Client: A tyrosine sits among basic residues on a strand of my target, Cu-Zn superoxide dismutase from the fish group Clupeocephala.

The target sequence is MSYTLPVVLLLSFVLHTPTLSEKLTLKPPEHELFNGSLYATCRMKPNTRLLPGTPRVYGHVLFKQTGPQEKLQVMFRLYGLPDYYSKSRAIHIHQYGDLSEGCISTGGHYNPNEVNHPHHPGDFGNFITRNGKIRRAVTSKATLYGGTSVLGRAVVIHEKEDDMGHGGDPGSLLHGNAGARLACCVIGISSSKPWNKTRH

My starting minibinder is MKLDEFEELLMEKLEEADDENDDDDFEGFYLELDNGKKLYIDLKGVNESVVIIKGEKKIVDFNDEEKTVKIKKI

Predicted starting complex, target first:
Amino acid sequence: MSYTLPVVLLLSFVLHTPTLSEKLTLKPPEHELFNGSLYATCRMKPNTRLLPGTPRVYGHVLFKQTGPQEKLQVMFRLYGLPDYYSKSRAIHIHQYGDLSEGCISTGGHYNPNEVNHPHHPGDFGNFITRNGKIRRAVTSKATLYGGTSVLGRAVVIHEKEDDMGHGGDPGSLLHGNAGARLACCVIGISSSKPWNKTRH
Amino acid sequence: MKLDEFEELLMEKLEEADDENDDDDFEGFYLELDNGKKLYIDLKGVNESVVIIKGEKKIVDFNDEEKTVKIKKI
């Protein structure tokens, strides 16, 4: 009779342990605060490993997504882009939000689906520079939700356009041969204020 | 001047100008430094910003290794 009580206590204690499924259903507080929408910002600054005379690019990239099934909305507000390098420049999401070695430490394109460039979720494509600026709004298949979220990863702007996978070499299918990384930023979760105060 | 202080001031003024100018006729602005000097920021070439003081042209020198921004004679 005495050792049956310890066995019952052990079984009761094990049955109260939360399951892995219960832990995986937790959601960020921002999900409830913004009625299911998520926002993010990326404060664009020059690569700290630039050669002298290379353009210094500044600005921000803003993100809004109204639900996990909805396309990501992205706004580019970038400055310091002279016409004498290239009129058209590639912008991508890279794997790591690690700026410890300038923009090189961000790694390659974020590729959670193991596909070729230009089909990565963060392969935003090529953007025309106008009057020293890139001011554009696009949609993307990248997401702020779940295990493949781009939160904490990096946005990188390159010196020239990428070849869209048509270069005929292995690098074309990895990164599109867009050249040096001019500037980068880490994608951070934000309130709705930066998105709402920015036009378009 | 420290680079990070300059960049925070620059980013603040860029965000203000971006919020106020939505038709893209905005090509640059004056940035007031801590010493009272005004620097013209050209959106086409922030690294090539210049100031003219008493007829003498000066350039902004960025140093990422030393984390400094200095005004130098051309």
């Amino acid at each position: 009779m005495s050792y049956t009580l310890p066995v019952v206590l052990l079984l009761s204690f094990v049955l109260h342990t939360p399951t892995l499924s219960e832990k995986l259903t937790l959601k960020p507080p921002e999900h409830e605060l913004f009625n299911g929408s998520l926002y993010a910002t990326c404060r664009m600054k020059p690569n700290t490993r630039l050669l002298p005379g290379t353009p210094r690019v500044y600005g921000h990239v803003l993100f809004k997504q109204t639900g996990p099934q909805e396309k990501l909305q992205v706004m580019f507000r970038l400055y310091g882009l002279p016409d004498y390098y290239s009129k058209s420049r590639a912008i991508h999401i890279h794997q790591y939000g690690d700026l410890s070695e300038g923009c090189i430490s961000t790694g390659g394109h974020y590729n959670p689906n193991e596909v070729n460039h230009p089909h990565h979720p963060g392969d935003f494509g090529n953007f025309i520079t106008r009057n020293g600026k890139i001011r554009r709004a696009v949609t993307s298949k990248a997401t702020l939700y779940g295990g493949t979220s781009v939160l904490g990863r990096a946005v990188v702007i390159h010196e020239k356009e990428d070849d869209m996978g048509h270069g005929g070499d292995p690098g074309s299918l990895l990164h599109g041969n867009a050249g040096a990384r001019l500037a980068c930023c880490v994608i951070g979760i934000s309130s709705s204020k930066p998105w709402n105060k920015t036009r378009h | 001047m420290k680079l990070d202080e300059f960049e925070e001031l620059l980013m603040e003024k860029l965000e203000e100008a971006d919020d106020e100018n939505d038709d893209d006729d905005f090509e640059g602005f004056y940035l007031e430094l801590d010493n009272g000097k005004k620097l013209y920021i050209d959106l086409k070439g922030v690294n090539e910003s210049v100031v003219i003081i008493k007829g003498e042209k000066k350039i902004v020198d960025f140093n990422d290794e030393e984390k400094t921004v200095k005004i130098k004679k051309i």

Consultant: All structures and effects here are computed, not measured. That tyrosine is the target's Y79. In the starting model, the binder's first helix lies across target Y58, H60 and Y79, and its acidic side chains pair with nearby arginines.

Client: Would E7D/E15Q/D24L/N47D be a step backward for this binder?

Consultant: Yes, predicted binding worsens sharply. Binder D7 keeps the links to target R56 and Y58, Q15 adds a hydrogen bond to target H60, and L24 reaches target Y79. Binder D47 loses touch with target T54 and P55, but that hardly explains so large a fall.

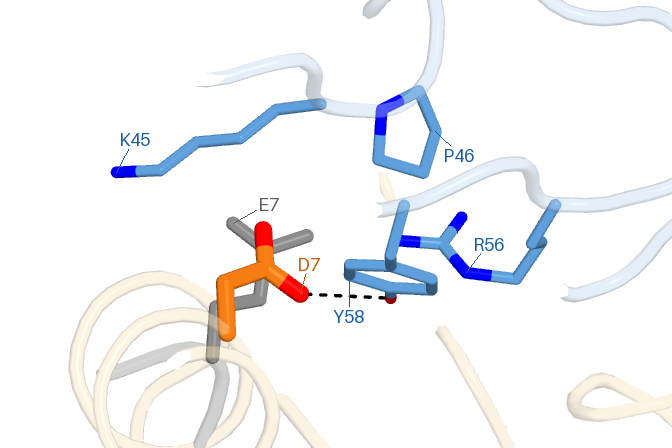
Binder edit E7D near target R56 and Y58, with the old side chain gray, the new one orange and target residues blue. Throughout, dashed lines are the polar contacts of just the one model drawn; a bond that most other predictions lack is treated as absent in the text.

Client: Tell me whether the D23E/K44L variant gains or loses affinity.

Consultant: It loses predicted affinity. Binder position 23 gives up a faint contact with target R135, while L44 rests against target N131 and G132 as the lysine does. The contacts offer no clear cause.

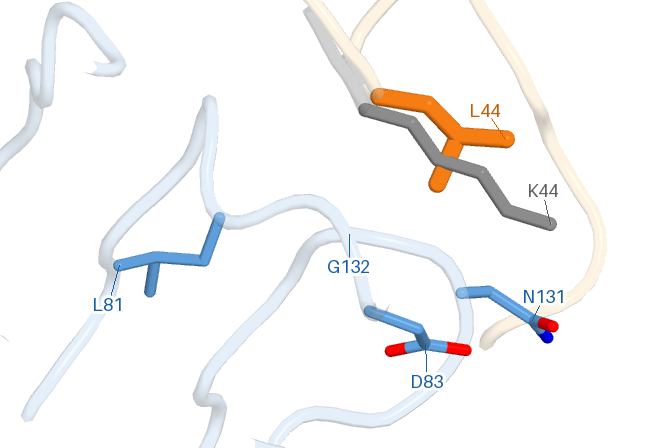
Binder edit K44L beside target N131 and G132.

Client: Could you tell me whether L3M/D18E/D24G/D64S improves affinity?

Consultant: No, predicted affinity drops steeply, and the binder finds no reliable placement. In the parent sequence, D18 forms salt bridges with target R77 and R135, and D64 with target R56. Lengthening one acid and removing the other may disrupt those pairings, though no edit is isolated.

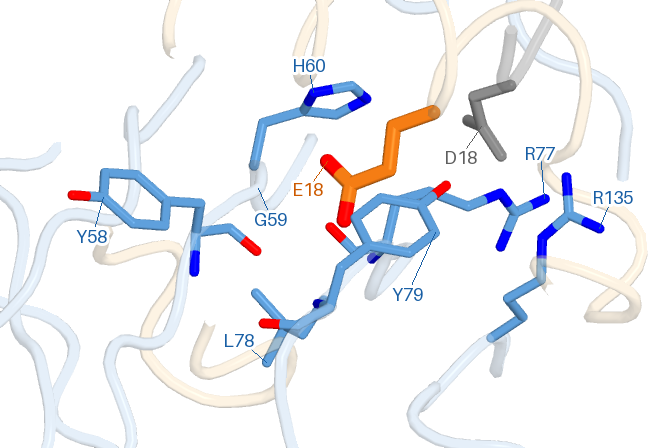
Binder edit D18E near target R77, Y79 and R135, overlaid on the earlier pose.

Client: Assess whether L10K/E15S/D23T/K44P is likely to gain or lose affinity.

Consultant: Likely to lose a great deal, with no dependable modelled complex. The parent's L10 lies against target Y58 and its E15 against target H60. Lysine brings charge to a hydrophobic contact, serine shortens the reach, and proline constrains a loop; any could contribute.

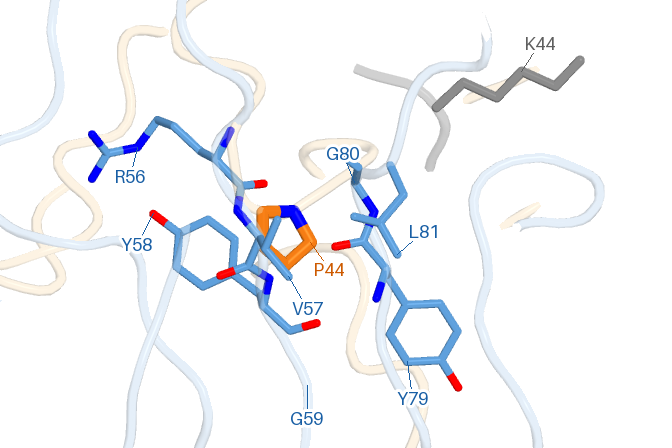
Binder edit K44P near target Y79 and G80, overlaid on the earlier pose.

Client: How does G45S/D64E look for binding?

Consultant: Unremarkable, with predicted binding about unchanged. Binder S45 makes no lasting contact, and E64 still touches target T48 and pairs with R56, suggesting room for either acid. The parent sequence stays as it is.

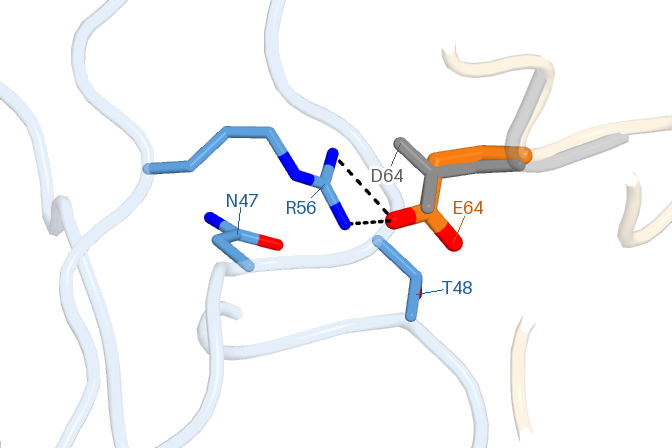
Binder edit D64E beside target T48 and R56.

Client: Would L10D/D18N be a step backward?

Consultant: Yes, a long one in the prediction, leaving the pose uncertain. Aspartate replaces the binder leucine against target Y58, and asparagine removes the charge facing target R77 and R135. Either could be costly.

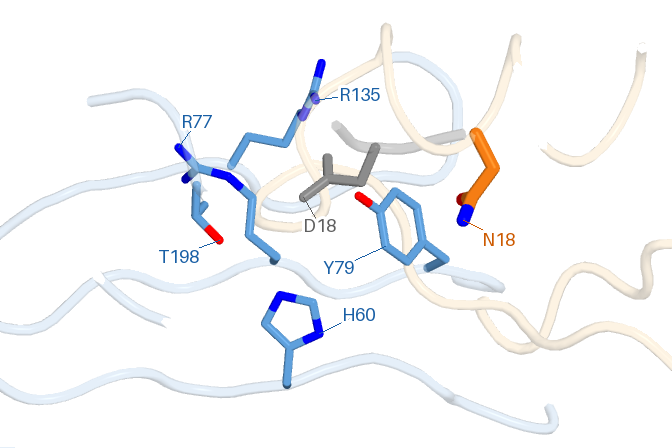
Binder edit D18N near target R77, Y79 and R135, overlaid on the earlier pose.

Client: Does E7Q/D18G/D19A/F26E gain or lose affinity?

Consultant: It loses heavily in the prediction, and no trustworthy pose emerges. The binder gives up the charges that pair with target R56, R77 and R135, along with a ring at position 26. Glycine may also loosen its helix.

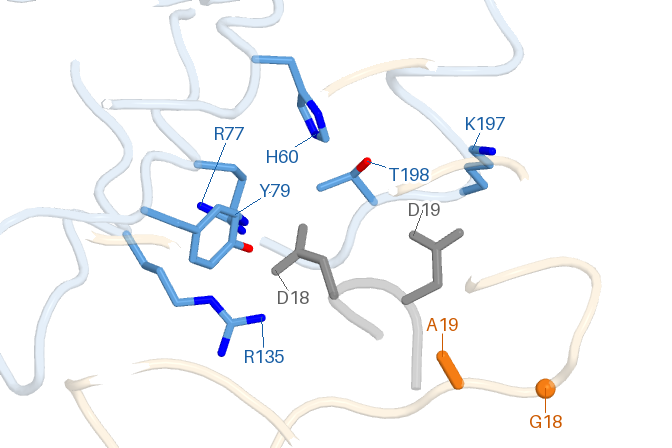
Binder edits D18G/D19A near target R77, R135 and K197, overlaid on the earlier pose.

Client: I'd like to know whether E27S/L43I/K44S/E48F improves affinity.

Consultant: Yes, predicted affinity improves. Binder position 48 trades a hydrogen bond to target Y84 for a ring nestled against target Y58, Y79 and G80. Binder I43 loses a backbone bond to G80 but touches target Y79 and K133, while both serines only graze the surface. Covering the tyrosines plausibly helps, although the edits share the credit. This becomes the parent sequence.

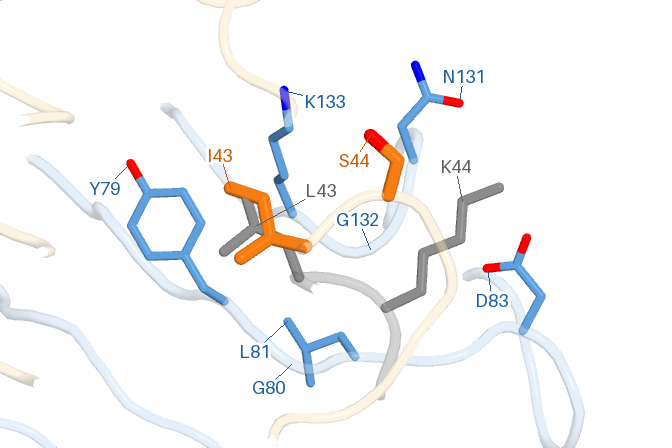
Binder edits L43I/K44S near target Y79, G80, N131 and K133.

Client: Is E15L/D18W/N21K/D23K likely to gain or lose affinity?

Consultant: Likely to lose a lot; the model cannot settle on a pose. In the parent, E15 pairs with target R43, D18 with R77 and R135, and D23 with R135. Removing those acids and adding lysines probably suits this positive surface poorly.

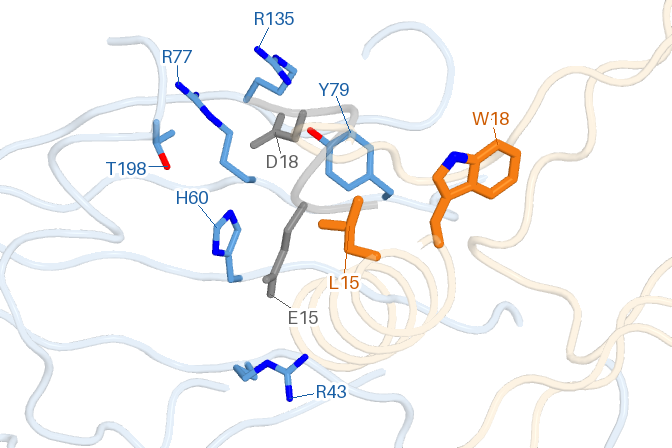
Binder edits D18W/E15L near target R43, R77 and R135, overlaid on the earlier pose.

Client: How does E15I/N21S/F48V/D64E look?

Consultant: Poor; predicted binding deteriorates greatly, without a credible docking position. Binder I15 cannot form a salt bridge with target R43, and V48 offers the target tyrosines much less surface. D64E is a weaker suspect, having been tolerated earlier.

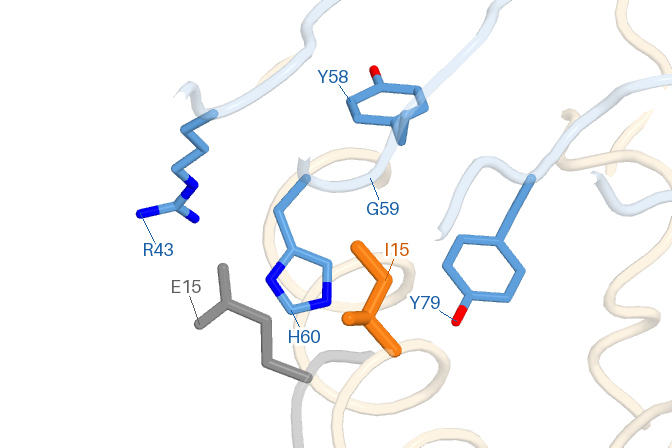
Binder edit E15I near target R43 and H60.

Client: Would E15L/D19T/F26M/S44Y set the binder back?

Consultant: Yes, predicted binding worsens markedly. Binder L15 touches target H60 and P194, but the salt bridges from position 15 to target R43 and from 19 to target K197 vanish. Binder M26 scarcely reaches target Y79, and Y44 adds little. Binder D18 also releases target R77, so the damage may be spread out.

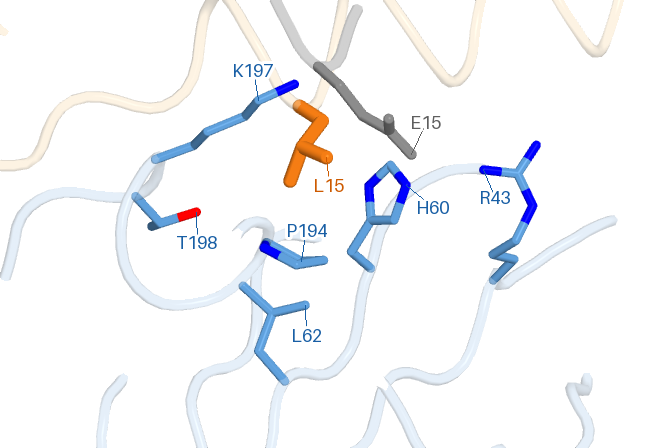
Binder edit E15L near target R43, H60 and P194.

Client: Tell me whether F26Y/I43L gains or loses affinity.

Consultant: It loses predicted affinity. Binder Y26 no longer rests on target Y79 or makes the backbone hydrogen bond to K133. Binder L43 keeps target Y79 but loses K133. The added hydroxyl or the altered branching may spoil the fit.

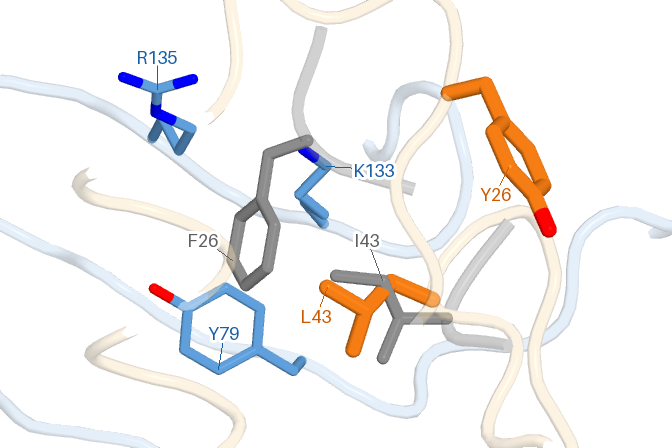
Binder edits I43L/F26Y near target Y79 and K133.

Client: Could you say whether K37I/F48I improves affinity?

Consultant: No, predicted affinity falls a long way. Binder position 37 stays off the target either way, whereas I48 loses the phenylalanine's hold on target Y58, Y79 and G80. That points to the missing flat ring, though K37I could affect the fold.

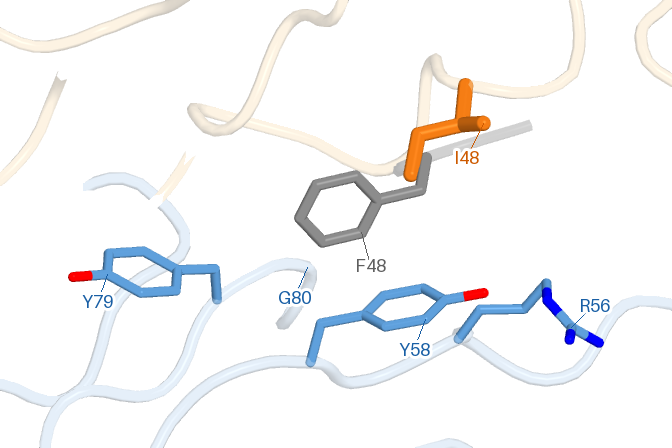
Binder edit F48I near target Y58, Y79 and G80.

Client: Assess whether F26W/N47G is likely to gain or lose affinity.

Consultant: Likely to gain. Binder W26 keeps the contact with target Y79 and the backbone bond to K133, and now lies against K133 too. Binder G47 brushes target G80 and P82, while E15 switches from target R43 to a hydrogen bond with H60. The broader ring may fit better, or glycine may relax the loop. Both edits join the parent sequence.

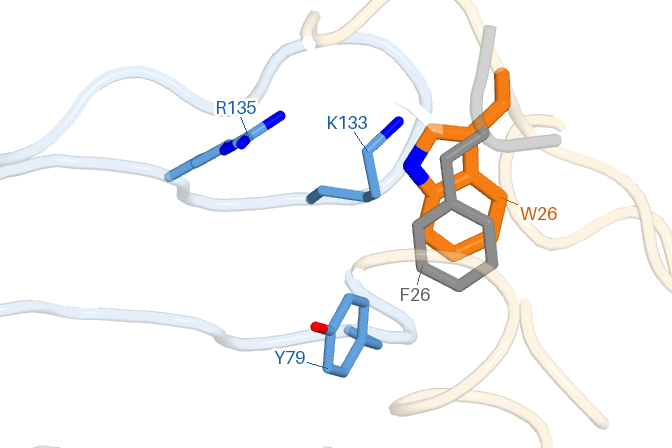
Binder edit F26W beside target Y79 and K133.

Client: How does L10F/D19E look for binding?

Consultant: Poor, with a large predicted decline. Binder F10 still meets target Y58, and E19 moves closer to target K197. Binder D24 and S44 lose their links to target N131, and E15 its bond to target H60. The bulkier ring may shift the binder, but the contacts leave the cause open.

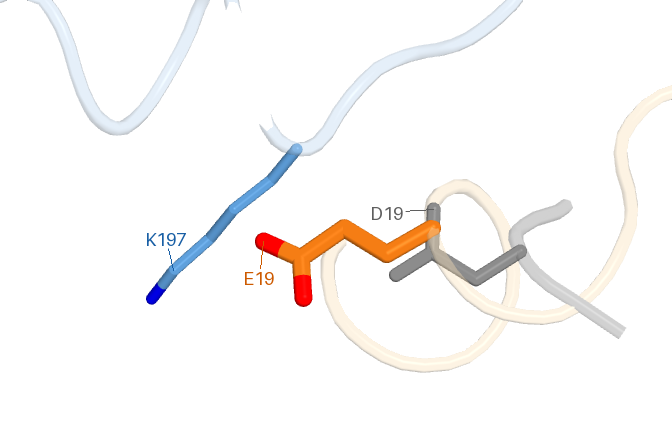
Binder edit D19E beside target K197.

Client: Would F48N/F62Y be a step backward?

Consultant: Yes, binding is expected to worsen greatly. Binder Y62 preserves the contact with target R56, but N48 abandons target R56, Y58, Y79 and G80, merely skimming G53. Like the valine and isoleucine designs, this suggests that the ring at 48 matters.

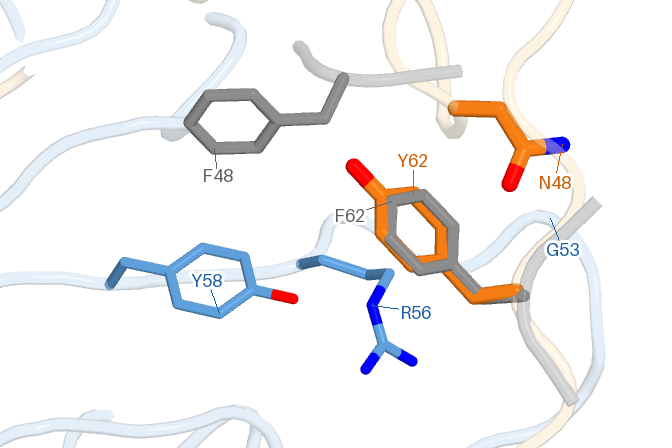
Binder edits F48N/F62Y near target G53, R56 and Y58, with the old binder overlaid on the new pose.

Client: Does E7V/L10G gain or lose affinity?

Consultant: It loses substantially in the prediction. Binder V7 still touches target Y58 but cannot hydrogen-bond to it or pair with target R56. Binder G10 leaves Y58 altogether and may weaken the helix.

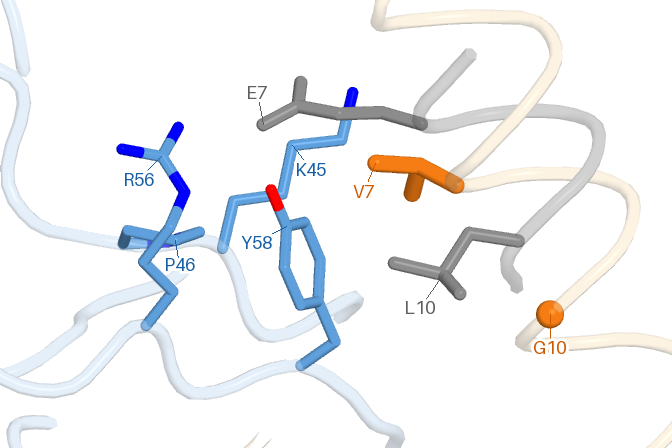
Binder edits E7V/L10G near target R56 and Y58.

Client: Which design comes out best overall?

Consultant: The one carrying F26W/E27S/L43I/K44S/N47G/E48F, predicted to bind far better than the start, with a confidently modelled interface.

Its sequence is MKLDEFEELLMEKLEEADDENDDDDWSGFYLELDNGKKLYIDISGVGFSVVIIKGEKKIVDFNDEEKTVKIKKI

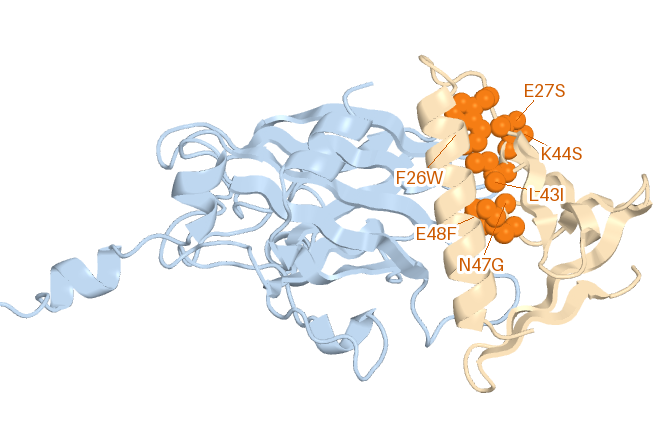
The final complex, with the target pale blue, the binder pale orange and side chains that differ from the start as orange spheres.

Client: So what does this target want from a binder?

Consultant: The predictions favor hydrophobic cover for its tyrosines, surrounded by acids for its arginines. At the center, binder F48 spans target Y58 and Y79, W26 and I43 meet Y79 and K133, and helix residues L10, M11 and L14 complete the cover. Around them, binder E7 and D64 pair with target R56, E8 with R43, D18 with R77 and D24 with R135, while E15 hydrogen-bonds to H60. Glutamate also appears acceptable at 64.

The predictions disfavor designs that replace the ring at 48 with a smaller side chain, put tyrosine, methionine or glutamate at 26, or change E7, L10, E15 or D18. Since edits always come in groups, these preferences are inferences, with the repeated losses at 48 among the clearest.